# A minibinder against a Sphingomonadales DUF2190 domain-containing protein

The binder covers a surface of strands and loops on a DUF2190 domain-containing protein from Sphingomonadales. The surface is rich in threonine and alanine, with a phenylalanine and an arginine among its larger side chains. The 70-residue binder meets it with helices 2 and 3.

Target sequence: MARSARRSRGFMVVSTFTAAPAITGTAQVGQTLTGSNGTIAGGVFASRRWFRDGVVIAGATAATYVVQAADVGKRISQEVTATVTATGGNVSKLSATTAIVIA

Starting binder: SEEEEDRRLESIDPEAATPDELQAAQQRIFELLQELRARGLSSPAAKARNKRLIRLMEKFEAELQRKNAQ

Predicted starting complex, target first:
Amino acid sequence: MARSARRSRGFMVVSTFTAAPAITGTAQVGQTLTGSNGTIAGGVFASRRWFRDGVVIAGATAATYVVQAADVGKRISQEVTATVTATGGNVSKLSATTAIVIA
Amino acid sequence: SEEEEDRRLESIDPEAATPDELQAAQQRIFELLQELRARGLSSPAAKARNKRLIRLMEKFEAELQRKNAQ
Repeated sequence: MARSARRSRGFMVVSTFTAAPAITGTAQVGQTLTGSNGTIAGGVFASRRWFRDGVVIAGATAATYVVQAADVGKRISQEVTATVTATGGNVSKLSATTAIVIA
Repeated sequence: SEEEEDRRLESIDPEAATPDELQAAQQRIFELLQELRARGLSSPAAKARNKRLIRLMEKFEAELQRKNAQ
């Protein structure tokens, strides 16, 4: 894949998610889901957001998310944002979704 | 052993560690949580370990955010 040669030195792997964020835990009301940050090369974890069927869940920014009744019938995912060390810019990567949440 | 690995992770001083070290530790804790939860959280020991690993992951994440804000 072509890379932009006009970027700062070392940009080729400055900040890439070499493994995407993931989620562990049972997609069932009351269970605790835990998110991984993925593998962040050339960057530092900055923040996380949790999503219900692609819609952000307000206030859900911690490494864990306790499954809610409102989640039933929907899929949960998370997005991790990292700050690129060389530039100070941000990059984000979305996890795969959970199974459909059950009660 | 699980005890040795948990002690290693718990011995990491988050303030002294580099971001790379903290991020690798978080990934390892996530893997341990996957393994633990796949076996089931039926025993008090498994439940306690699950809580300890979550707390440790959160501790490292908070420090990453603090370092990022520097």

All structures and binding effects here are computed, not measured. Each variant is made from, and compared with, the incumbent, meaning the best design so far. Substitutions are always in the binder.

## The threonine-rich patch

The L33->F variant's predicted affinity sinks far below the incumbent's. On helix 2, both side chains rest against target T34, but with phenylalanine, binder M57 loses that threonine and binder Q34 loses target T24. Binder Q65 also gives up a backbone hydrogen bond to target A46. The ring may be too bulky for a spot shared with its neighbors.

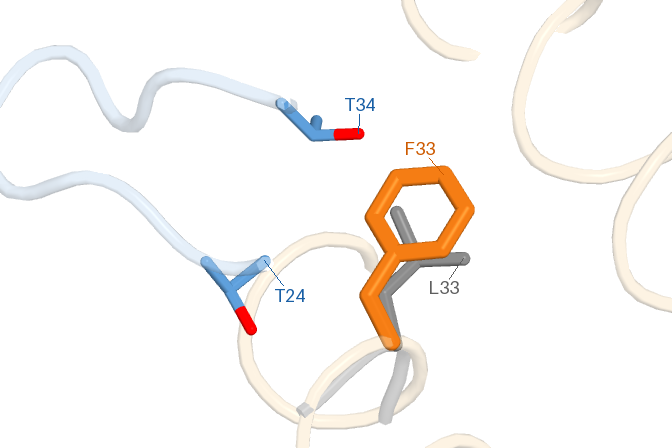
L33->F beside target T24 and T34, with the old side chain gray, the new one orange and target residues blue. In every panel, a dashed line is a polar contact in that particular model; the discussion ignores those that don't recur across predictions.

The binder bearing Q34->L and M57->N is predicted to stick far worse than the incumbent. Binder Q34 on helix 2 ordinarily lies against target T24, and binder M57 on helix 3 against target T34. The variant has no reliable placement on the target. A short, polar asparagine may replace methionine poorly, but the two effects cannot be separated.

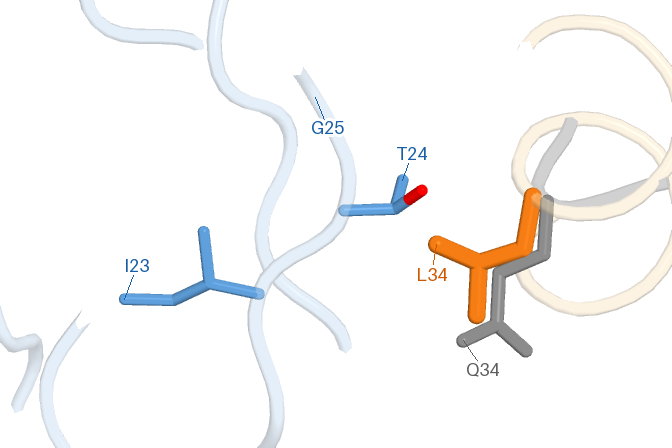
Q34->L near target I23, T24 and G25, with the variant laid onto the earlier design's pose.

For modelled binding, I54->G is very harmful. Binder I54, on helix 3, only grazes target T32, T34 and T64, yet the glycine variant yields no convincing complex. Such light contacts do not explain the loss; glycine may instead destabilize the helix or the binder's own packing.

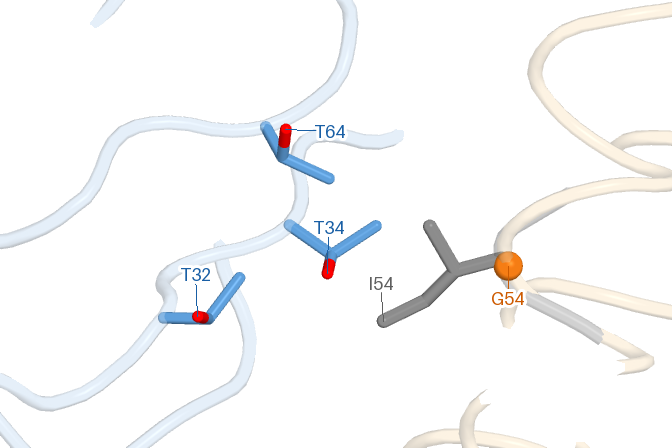
I54->G near target T32, T34 and T64, superimposed on the earlier pose.

## Around target F45, R48 and T64

Taken on its own, Q65->R appears about neutral for predicted binding, and the incumbent keeps glutamine. Both side chains reach from helix 3 to lie against target F45, while the hydrogen bond moves from the backbone of target A46 to that of target T61. One long polar side chain seems to stand in for the other.

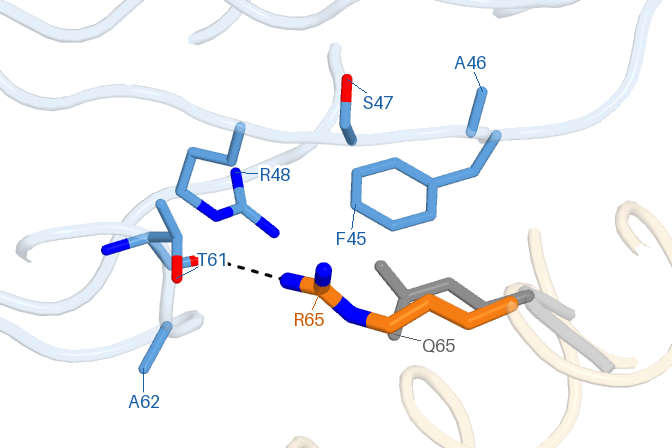
Q65->R with target F45, A46, R48 and T61.

With E58->T, the binder is expected to bind the target much less readily. Binder E58 on helix 3 hydrogen-bonds to target T64, whereas the variant cannot be positioned with confidence. Threonine may be too short to span the gap, and its branched side chain is less suited to a helix.

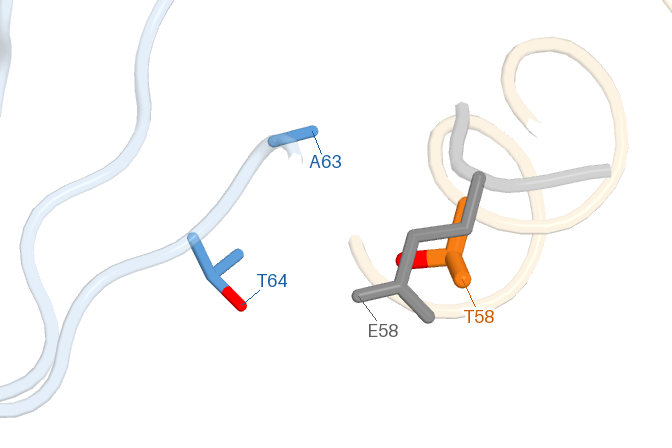
E58->T beside target A63 and T64.

There is reason to expect that E61->L with L64->V makes binding much weaker. Both original helix 3 residues lean on target F45, and binder E61 also forms a salt bridge with target R48. No dependable bound arrangement emerges for the variant. Losing the charge or shortening the leucine could each contribute.

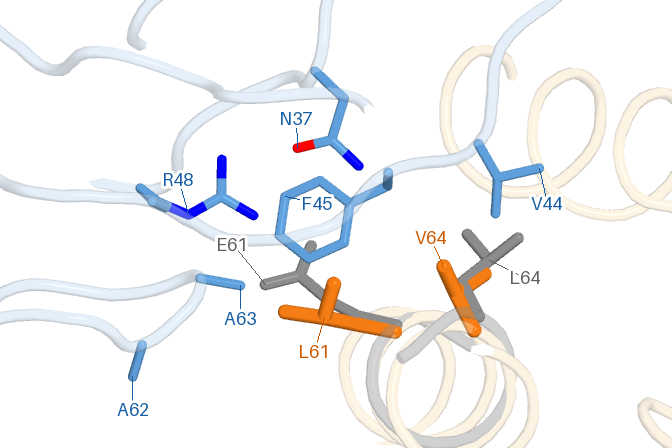
E61->L and L64->V near target N37, F45 and R48, overlaid on the earlier pose.

The Q23->R variant's computed affinity falls far below the incumbent's. Binder Q23 on helix 2 touches target I40 and hydrogen-bonds to the backbone of target G43 and F45. Where the variant would sit is uncertain. Glutamine's amide both donates and accepts hydrogen bonds, a role that the longer, donor-only arginine may fill badly.

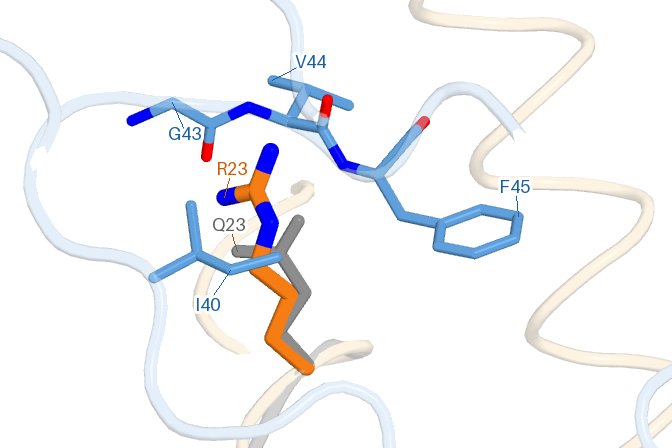
Q23->R near target I40, G43, V44 and F45, placed in the earlier pose.

The binder carrying Q23->E and Q65->V is predicted to hold the target far less well than the incumbent. Both glutamines hydrogen-bond to the target backbone at or near F45, and without them no clear binding mode is found. Glutamate's charged side chain cannot donate a hydrogen bond and valine's forms none, so either substitution could be responsible.

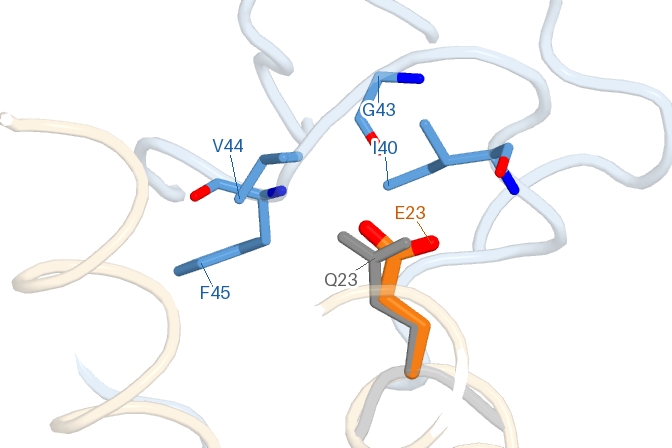
Q23->E near target I40, G43, V44 and F45, mapped onto the earlier pose.

## Helix 2 over target T24 and T34

For predicted binding, L33->I together with R37->T is beneficial, and this variant becomes the incumbent. Binder I33 keeps leucine's contact with target T34. Binder R37 lies along target T24 and hydrogen-bonds to its backbone and to target T34, whereas the new threonine only brushes target T24. Meanwhile, binder F30 gains contact with target T34. A closer fit of that ring may outweigh the lost hydrogen bonds, though neither substitution can be credited alone.

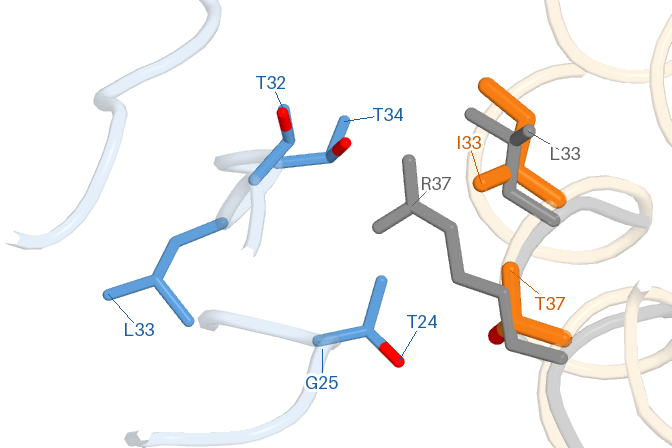
L33->I and R37->T with target T24, G25, T32 and T34.

## Helix 3 across target F45, R48 and A63

By itself, L64->T appears to disfavor modelled binding and is not kept. Binder L64 rests on target F45, which threonine scarcely reaches. Elsewhere, binder P19 loses target V44 and binder Q23 trades target I40 and G43 for target N37, while binder I33 and I54 gain threonine contacts. A longer nonpolar side chain probably covers the aromatic ring better.

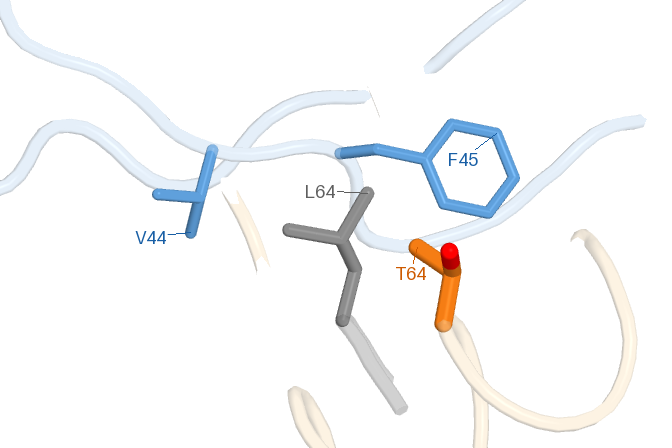
L64->T beside target V44 and F45.

Given E61->D, the binder is predicted to bind more readily, and the substitution carries forward. In the outgoing incumbent, binder E61 hydrogen-bonds to target N37, touches target F45 and pairs with target R48. Aspartate keeps the salt bridge but exchanges the other contacts for packing and a backbone hydrogen bond at target A63.

Binder I33, I54 and M57 gain contacts with target T24, T32 and A63, respectively, while binder P19 and Q23 lose those with target V44, I40 and G43. Much of that exchange also accompanies L64->T, so the benefit more plausibly comes from the shorter acid settling against target A63 with its charge still paired.

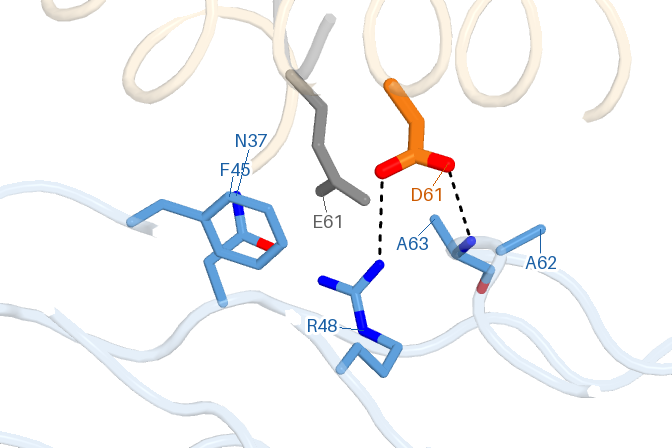
E61->D among target N37, F45, R48 and A63.

M57->S can be expected to make binding much weaker than the new incumbent's. Binder M57 spans target T34 and A63, while serine hardly meets either, and binder Q26 loses its hydrogen bond to target N37. Methionine's flexible, nonpolar chain likely fills space over these small residues that serine leaves open.

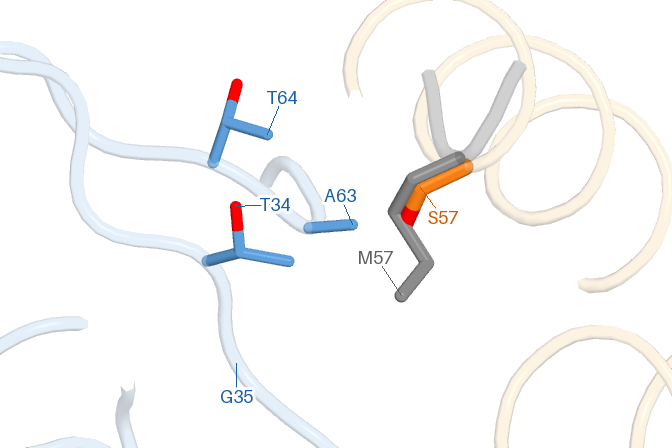
M57->S with target T34, G35, A63 and T64.

The D61->N variant's predicted affinity drops far beneath the incumbent's. Asparagine still touches target A63 and adds target F45, but the salt bridge to target R48 becomes a hydrogen bond, and the bond to the target A63 backbone disappears. Binder M57 also loses target A63. Because the two side chains are nearly the same size, the result points to the carboxylate as important.

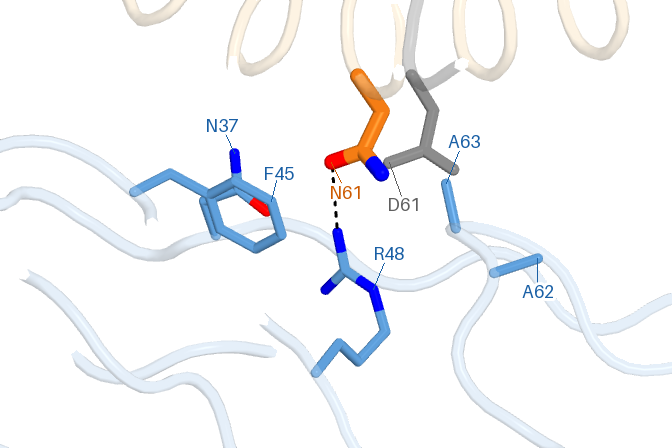
D61->N with target F45, R48 and A63.

The binder bearing D61->L is modelled as sticking far worse than the incumbent. Leucine merely skims target N37, F45, R48 and A63, making neither the salt bridge nor the backbone hydrogen bond. Binder I33 and I54 also lose target T24 and T32. This again suggests that the site favors an acid opposite the arginine.

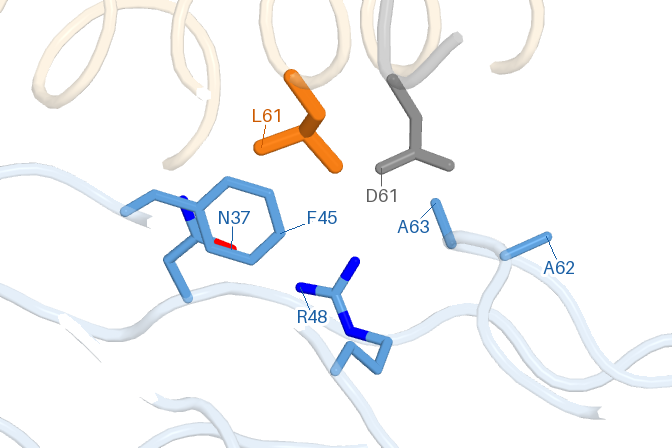
D61->L among target N37, F45, R48 and A63.

For computed binding, M57->A combined with D61->E is harmful, so the incumbent stays. Alanine makes no lasting target contact, and glutamate leaves target A63 for target N37 and F45 while keeping the salt bridge. The binder shifts, and its F30 loses target A22, I23 and T24. Since D61->E undoes an earlier gain, alanine's share is unclear. The loss is milder than with M57->S, so side-chain length alone probably does not explain binder position 57.

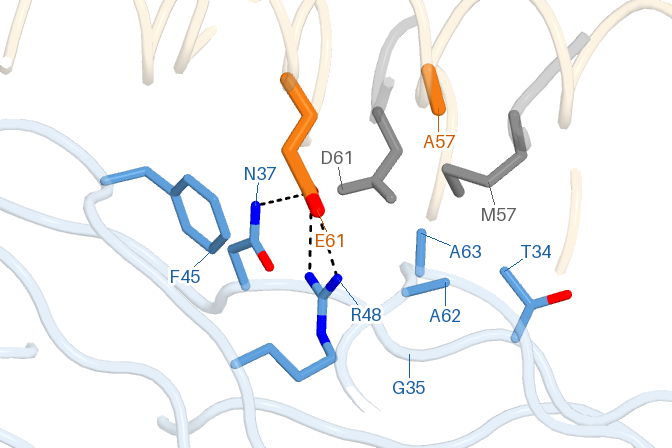
M57->A and D61->E with target T34, N37, F45, R48 and A63.

## Helix 2 between target A22 and S36

Taken alone, F30->L appears to disfavor binding strongly in the prediction and is not adopted. Binder F30 lies across target loop residues A22, I23 and T24 and target strand residues T34, G35 and S36. The leucine variant gives no trustworthy complex. A broad, flat ring probably covers these mostly small residues in a way that leucine cannot.

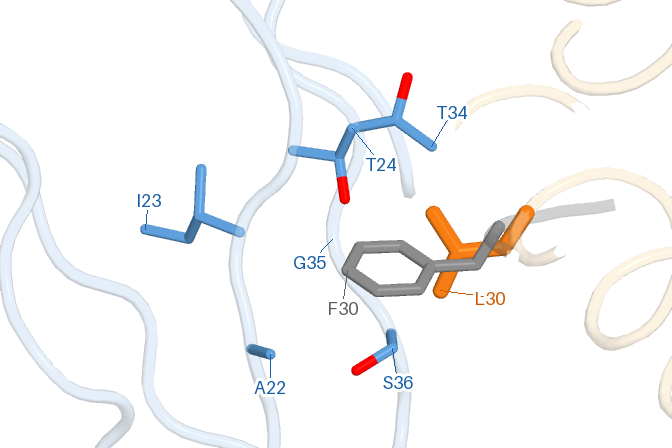
F30->L near target A22, I23, T24, T34, G35 and S36, superimposed on the earlier pose.

## The whole interface

The best design overall carries L33->I, R37->T and E61->D. It is predicted to bind better than the starting binder, and its interface is modelled with confidence.

Final binder: SEEEEDRRLESIDPEAATPDELQAAQQRIFELIQELTARGLSSPAAKARNKRLIRLMEKFDAELQRKNAQ

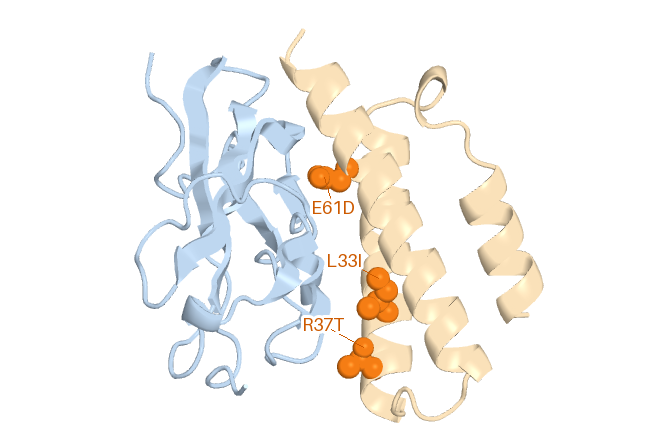
The final complex, with the target pale blue, the binder pale orange and side chains that differ from the start shown as orange spheres.

On binder helix 2, the predictions favor an aromatic ring at position 30 and a glutamine at 23 that bonds to the target F45 backbone. They also favor isoleucine at 33 with threonine at 37, supported only as a pair. Binder Q26 bonds to target N37, but its importance is untested.

On binder helix 3, they favor a short acid at 61 facing target R48 and A63, methionine at 57 over target T34 and A63, glutamate at 58 reaching target T64, and leucine at 64 against target F45. Binder position 54 does better with isoleucine than glycine, and 65 accepts glutamine or arginine.

The predictions argue against phenylalanine at binder position 33, arginine at 23, an uncharged residue at 61, and the smaller replacements tried at 30, 54, 57, 58 and 64.